# Nanobody substitutions against a cold-shock domain

The site on this CSD (cold-shock domain) containing protein posed a mixed chemical problem. Its strands exposed a patch of aromatic rings among lysines and acidic residues, so a binder had to cover a greasy surface while accommodating the charges around it.

Target sequence: MDERETGVVKWFNDKKGYGFISRESGEDVFVHYTSIAGEGFRSLAEGERVEFTIKQDHKGQAAVDVRKL

Starting nanobody (VHH): EVQLVESGGGVVQPGGSLRLSCAASGWTSLYPLFYWYRQAAGIERELIASIFLEDSIDYVDSVKGRFTISRDNSENTMYLQMNSLRAEDTGLYYCTAIAVDIRDSEEPDDLDYWGQGTLVTVSS

This is the structural model for those sequences.
């Protein structure tokens, strides 16, 4: 069962393809452009609303299947 | 000291295959965002593949379906399997990484690391 969260993009570095999403509760979560829905080099804008799933990794959490709302 | 060392380049015929390896050493607890770039003579470096998680992979259109990027976290090694090679794939292939702390949401000064490159020559 994949639980979806919504959040707001805290910052995203368009040149390097990564950033962070602010969650309603909990720690901010990392996002890489390869985890954003779409093709090629994808980016997000600060303040943008997004929907995503949290994936646990031994070095932290990451947002996957990230979609713009 | 952090190092990236590429290997696996060589000379092959069109339609042939090569597997490139990138061994990472000296890494700290930071997470490496791995990429492959290539550079043909007289052309700027081109990002051709990137990998973050097992399912978070991207390729440039010209290599989709022919190249496969992968990583082995137990050996801290990244691979590029190159099939159906063409003359236009000839170039110097670089493995690269950006080291990030995925738990620290402040925008950091991150570090870019580059290997010295491994030459791939596809000749008829």
């Amino acid at each position: 069962m994949d639980e979806r969260e919504t959040g707001v993009v805290k910052w995203f570095n368009d040149k390097k393809g990564y950033g962070f999403i602010s969650r309603e509760s909990g720690e901010d979560v990392f996002v890489h452009y390869t985890s954003i829905a779409g093709e090629g080099f994808r980016s997000l804008a600060e303040g943008e609303r997004v929907e995503f799933t949290i994936k646990q990794d031994h070095k932290g959490q990451a947002a996957v299947d990230v979609r713009k709302l | 000291e952090v190092q990236l060392v590429e290997s696996g380049g060589g000379v092959v015929q069109p339609g042939g295959s090569l597997r490139l390896s990138c061994a990472a050493s000296g890494w700290t607890s930071l997470y490496p965002l791995f990429y492959w770039y290539r550079q043909a003579a007289g052309i700027e470096r081109e990002l051709i593949a990137s990998i973050f998680l097992e399912d978070s992979i991207d390729y440039v259109d010209s290599v989709k379906g022919r190249f496969t990027i992968s990583r082995d976290n137990s050996e801290n090694t990244m691979y590029l399997q190159m099939n159906s090679l063409r003359a236009e794939d000839t170039g110097l292939y670089y493995c690269t990484a950006i080291a990030v702390d995925i738990r620290d949401s402040e925008e950091p000064d991150d570090l870019d690391y580059w290997g010295q490159g491994t030459l791939v020559t596809v000749s008829s």

Every structure and binding outcome here came from computation rather than measurement. Numbering runs sequentially along each chain and follows no antibody scheme.

## L53D

In the L53D variant, predicted recognition of the target was intact. This CDR2 leucine had only grazed target K55 and V64. Aspartate formed a salt bridge with target K55 but also sat near target D57, so attraction and repulsion may have cancelled. The starting design remained the current lead.

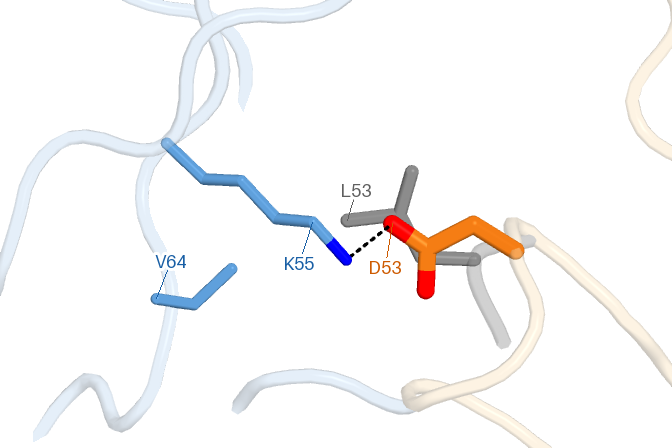
L53D beside target K55 and V64, with the old side chain gray, the new one orange and target residues blue. Here and below, any dashes link polar atoms that lie close in one sampled model; only those that persist from model to model count as bonds in the text.

## S50V

S50V reduced modelled target engagement relative to the current lead. The CDR2 serine had hydrogen-bonded to target Y33, whereas valine could only rest against it. Hydrogen bonds from binder Y35 to target H32 and binder S56 to target T34 also disappeared, suggesting that a small hydroxyl suited this polar cluster better than a branched hydrocarbon. Serine stayed.

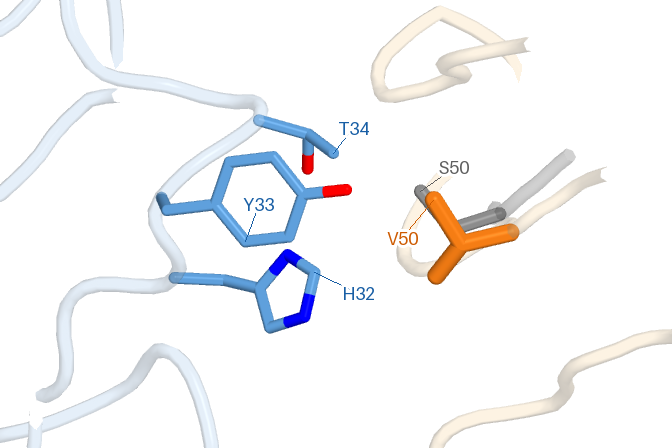
S50V with target H32, Y33 and T34.

## F52L and L53T

With F52L and L53T together, predicted recognition was far poorer than in the current lead. In CDR2, F52 had lain against target F30, H32 and A62, while L53 was peripheral. The variant could not be placed reliably, leaving its contacts unknown. Losing the ring was a plausible cause, but the pair did not isolate it. Neither substitution was kept.

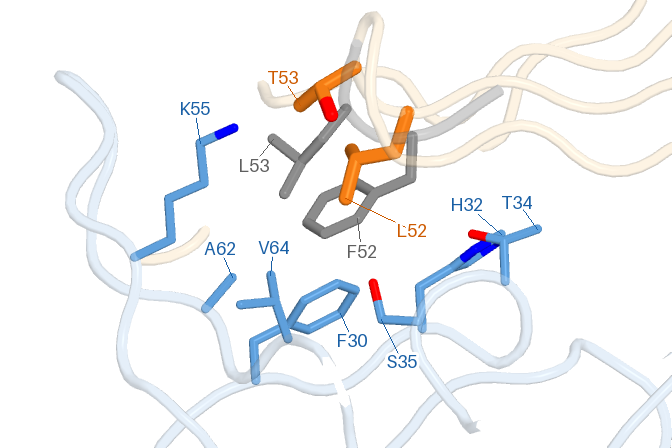
F52L and L53T laid onto the earlier design's pose, with target F30, H32, T34, S35, K55, A62 and V64.

## F52N

F52N alone was predicted to make the binder inferior to the current lead. Again, no dependable pose emerged. A small polar amide presumably could not replace the broad face that phenylalanine offered to target F30, H32 and A62, and the substitution was dropped.

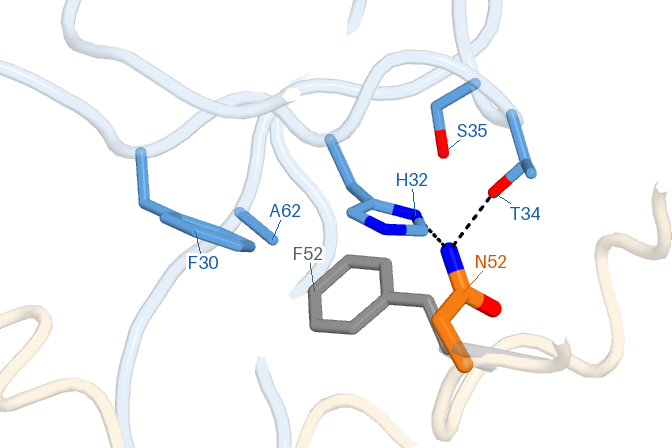
F52N with target F30, H32, T34, S35 and A62.

## S56L

In the S56L variant, computed recognition was better. The CDR2 serine had made a backbone hydrogen bond with target T34 and another hydrogen bond with target S35. Leucine traded these for packing against that same S35. Nearby, binder L53 settled against target D57 and binder D55 paired with target K55, although the salt bridge from framework K64 to target E39 was lost. Added nonpolar surface may have seated CDR2 more snugly. This variant became the current lead.

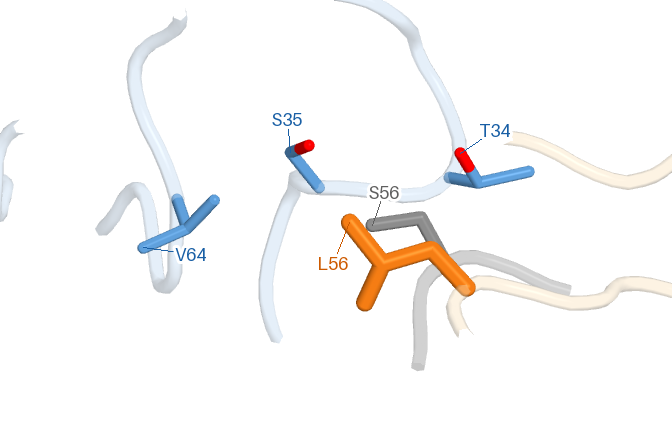
S56L with target T34, S35 and V64.

## L30V and Y31L

Combining L30V and Y31L sharply reduced predicted engagement. Both CDR1 residues had held target K59, L30 through a backbone hydrogen bond and Y31 through packing. V30 now merely leaned on the lysine, L31 found no stable partner, and binder D110 lost its salt bridge to target K16. A looser hold on target K59 may have contributed, though neither substitution could be blamed alone. Both were discarded.

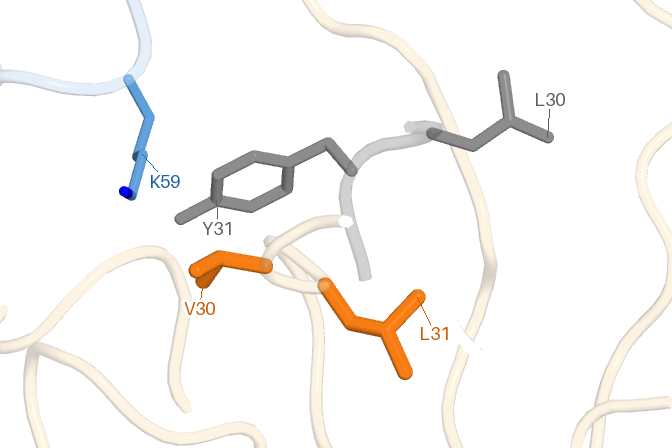
L30V and Y31L near target K59, with the old binder laid onto the new pose.

## I102S

With I102S, modelled recognition was far poorer than in the current lead. This CDR3 isoleucine had nestled against target F30, K59 and G60. The variant gave no trustworthy pose, but serine was probably too short and polar to cover the target's phenyl ring and the hydrocarbon stem of its lysine. Isoleucine was retained.

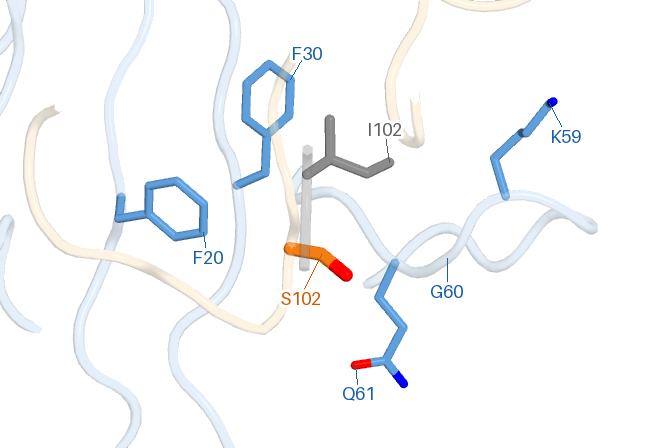
I102S with target F20, F30, K59, G60 and Q61.

## L30G and R103G

Together, L30G and R103G were expected to leave the binder inferior to the current lead. In CDR1, position 30 lost its backbone hydrogen bond and only brushed target K59. In CDR3, position 103 gave up packing against that lysine for a glancing contact with target E27. Glycine may also have loosened either loop, but the two effects were not separated. The pair was set aside.

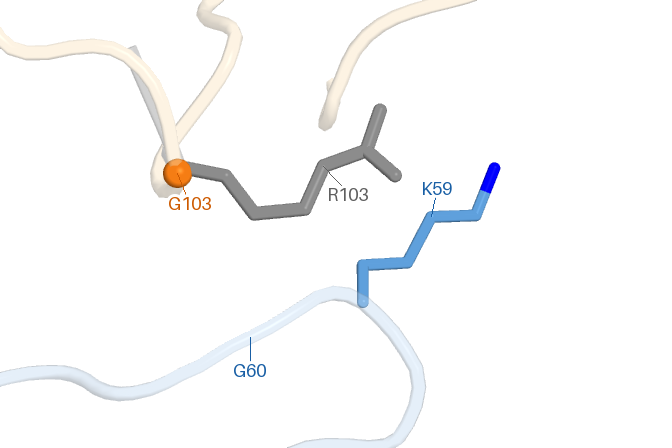
R103G with target K59 and G60.

## S29P

In the S29P variant, predicted recognition was essentially unchanged. Serine and proline alike only skimmed target K59, so this CDR1 position apparently tolerated a stiffer backbone without profiting from it. The current lead kept serine.

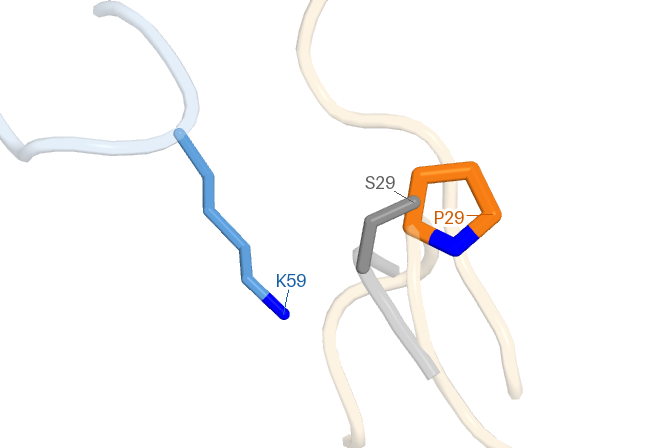
S29P beside target K59.

## E107R

E107R improved computed engagement relative to the current lead. The CDR3 glutamate had rested on target W11 and hydrogen-bonded to target N13. Arginine kept only the tryptophan contact, while binder T28 gained a backbone hydrogen bond to target K59. Removing a negative charge in the vicinity of target E46 may have helped, although the contacts did not establish that. E107R joined S56L in the current lead.

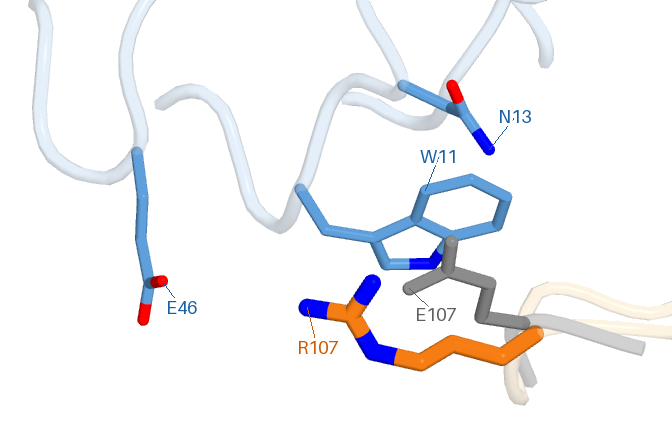
E107R with target W11, N13 and E46.

## R107N

With R107N, predicted recognition was about equal to that of the current lead. Arginine had lain against target W11, whereas asparagine made no lasting target contact. The earlier gain therefore probably owed more to removing glutamate than to any special interaction between arginine and the ring. Arginine was carried forward.

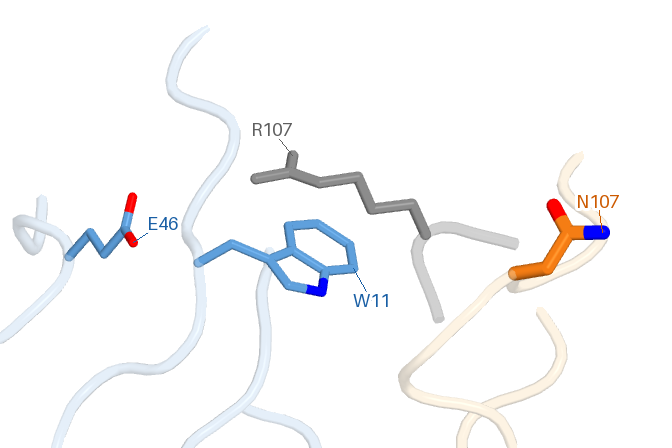
R107N with target W11 and E46.

## D55W

For predicted binding, D55W made the design far inferior to the current lead. The CDR2 aspartate had lightly touched target K55. Tryptophan pressed against target K55, A62 and V64 and hydrogen-bonded to target D57, but the whole pose shifted. Despite new contacts elsewhere, binder T28 and L30 lost their backbone hydrogen bonds to target K59, and binder L33 left target F30. The bulky indole seemingly won its local contacts by displacing CDR1, and it was not kept.

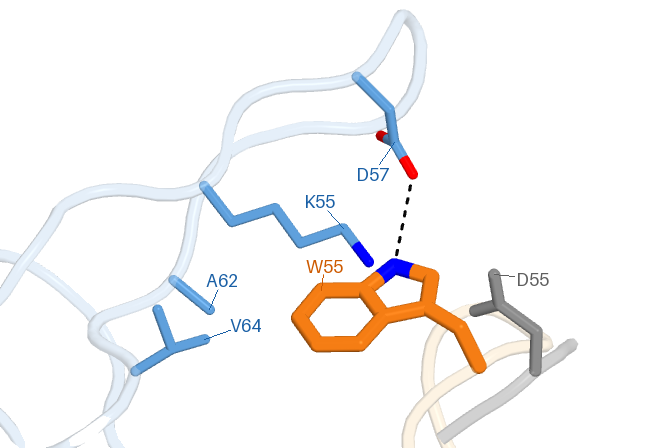
D55W with target K55, D57, A62 and V64, the old binder laid onto the new pose.

## P32L and I57T

In the variant carrying P32L and I57T, modelled recognition was better. CDR1 position 32 went from brushing target K59 to having no steady partner. CDR2 position 57 stayed marginal, with threonine grazing target R42 as well as T34. Binder S50 gained packing against target Y33, while binder Y31 and L56 lost contacts with target K59 and V64, respectively. These changes did not explain the gain or show which substitution mattered. Both entered the current lead.

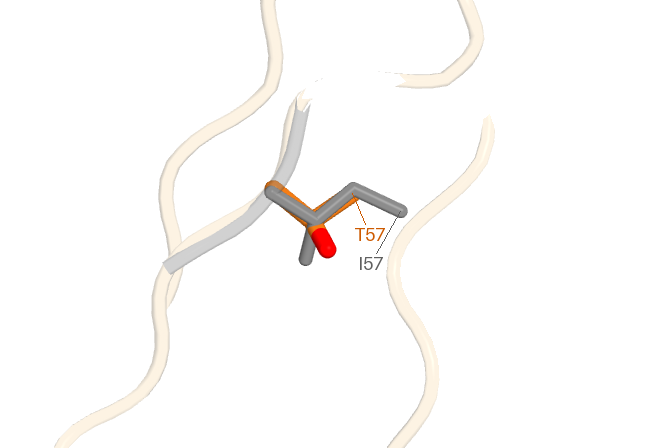
I57T, with no target residue close enough to be drawn.

## I102L

I102L left predicted engagement comparable to the current lead. Leucine reached target F30, K59 and G60 just as isoleucine had, although binder R103 slipped off target K59. The branching of the hydrophobic side chain seemed to matter little, and isoleucine stayed.

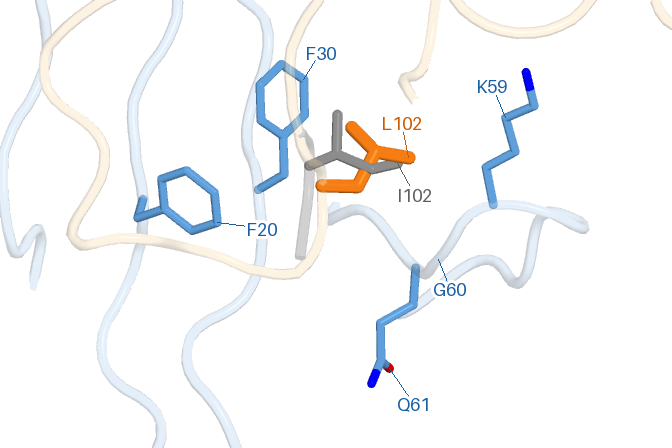
I102L with target F20, F30, K59, G60 and Q61.

## F52H

With F52H, computed recognition was poorer than in the current lead. Histidine still met target H32 and added a hydrogen bond to target S35, but lost phenylalanine's contacts with target F30 and A62. Binder V100 also left target F30 as binder Y31 moved onto it. As with asparagine, a smaller, more polar side chain appeared to cover this patch less well. Phenylalanine was retained.

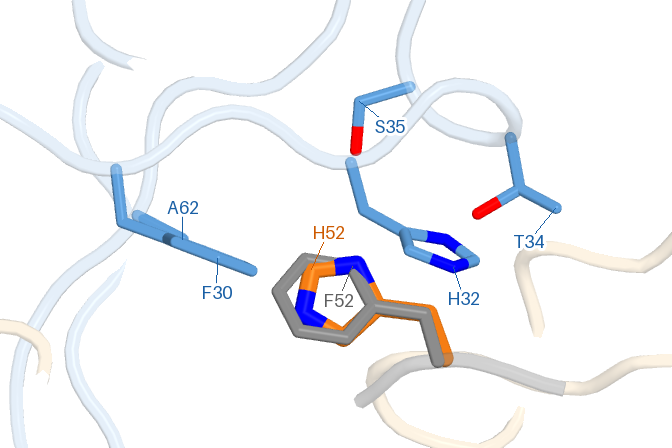
F52H with target F30, H32, T34, S35 and A62.

## I102M

I102M was predicted to put the binder on par with the current lead. Methionine preserved the contacts with target F30, K59 and G60 and extended to target Q61 and A62. The extra reach brought no evident benefit, suggesting that isoleucine already supplied enough nonpolar bulk. The current lead was unchanged.

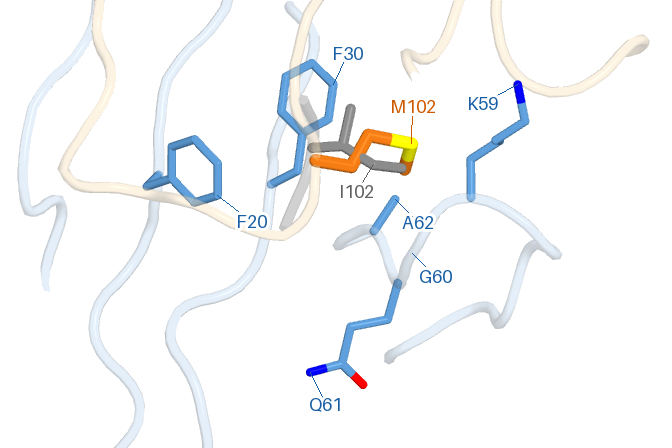
I102M with target F20, F30, K59, G60, Q61 and A62.

## P32L, S56L, I57T and E107R together

The best design overall carried these four substitutions. Its predicted binding was far better than that of the starting nanobody, with moderate confidence in the modelled interface.

Final sequence: EVQLVESGGGVVQPGGSLRLSCAASGWTSLYLLFYWYRQAAGIERELIASIFLEDLTDYVDSVKGRFTISRDNSENTMYLQMNSLRAEDTGLYYCTAIAVDIRDSERPDDLDYWGQGTLVTVSS

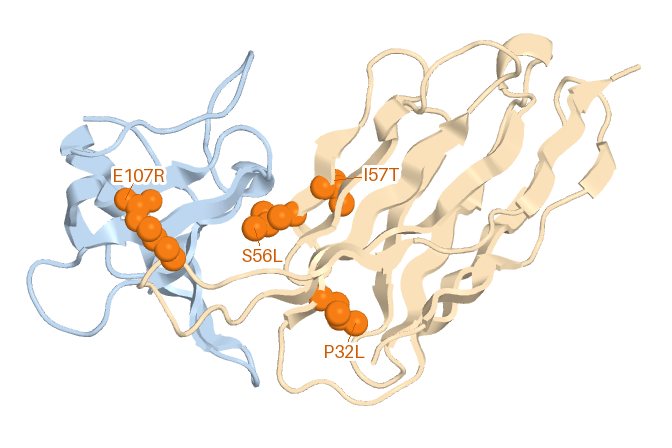
The whole final complex, with the target pale blue, the binder pale orange and side chains that differ from the start as orange spheres.

## What this target wants from a binder

The predictions favored nonpolar cover over target Y18, F30 and H32, supplied by binder L33, F52, V100 and I102. Phenylalanine was the best residue tried at binder position 52, while position 102 accepted isoleucine, leucine or methionine. Beside the target's helix, the binder did better with serine than valine at 50, and with leucine than serine at 56.

At the rim, the favored design held target K59 through backbone hydrogen bonds from binder T28 and L30. Binder D58 paired with target R42, binder D110 and D112 paired with target K16, and binder S105 hydrogen-bonded to target K10, W11 and D28, though those four binder positions were never varied. Binder position 107 favored arginine or asparagine over glutamate, and L32 and T57 were supported only as a pair.

The predictions argued against smaller, polar residues at binder positions 52 and 102, tryptophan at 55, and the paired substitutions that removed the backbone bond from binder position 30 to target K59 along with neighboring packing. Extra local contacts counted for little when they came at the cost of the existing pose.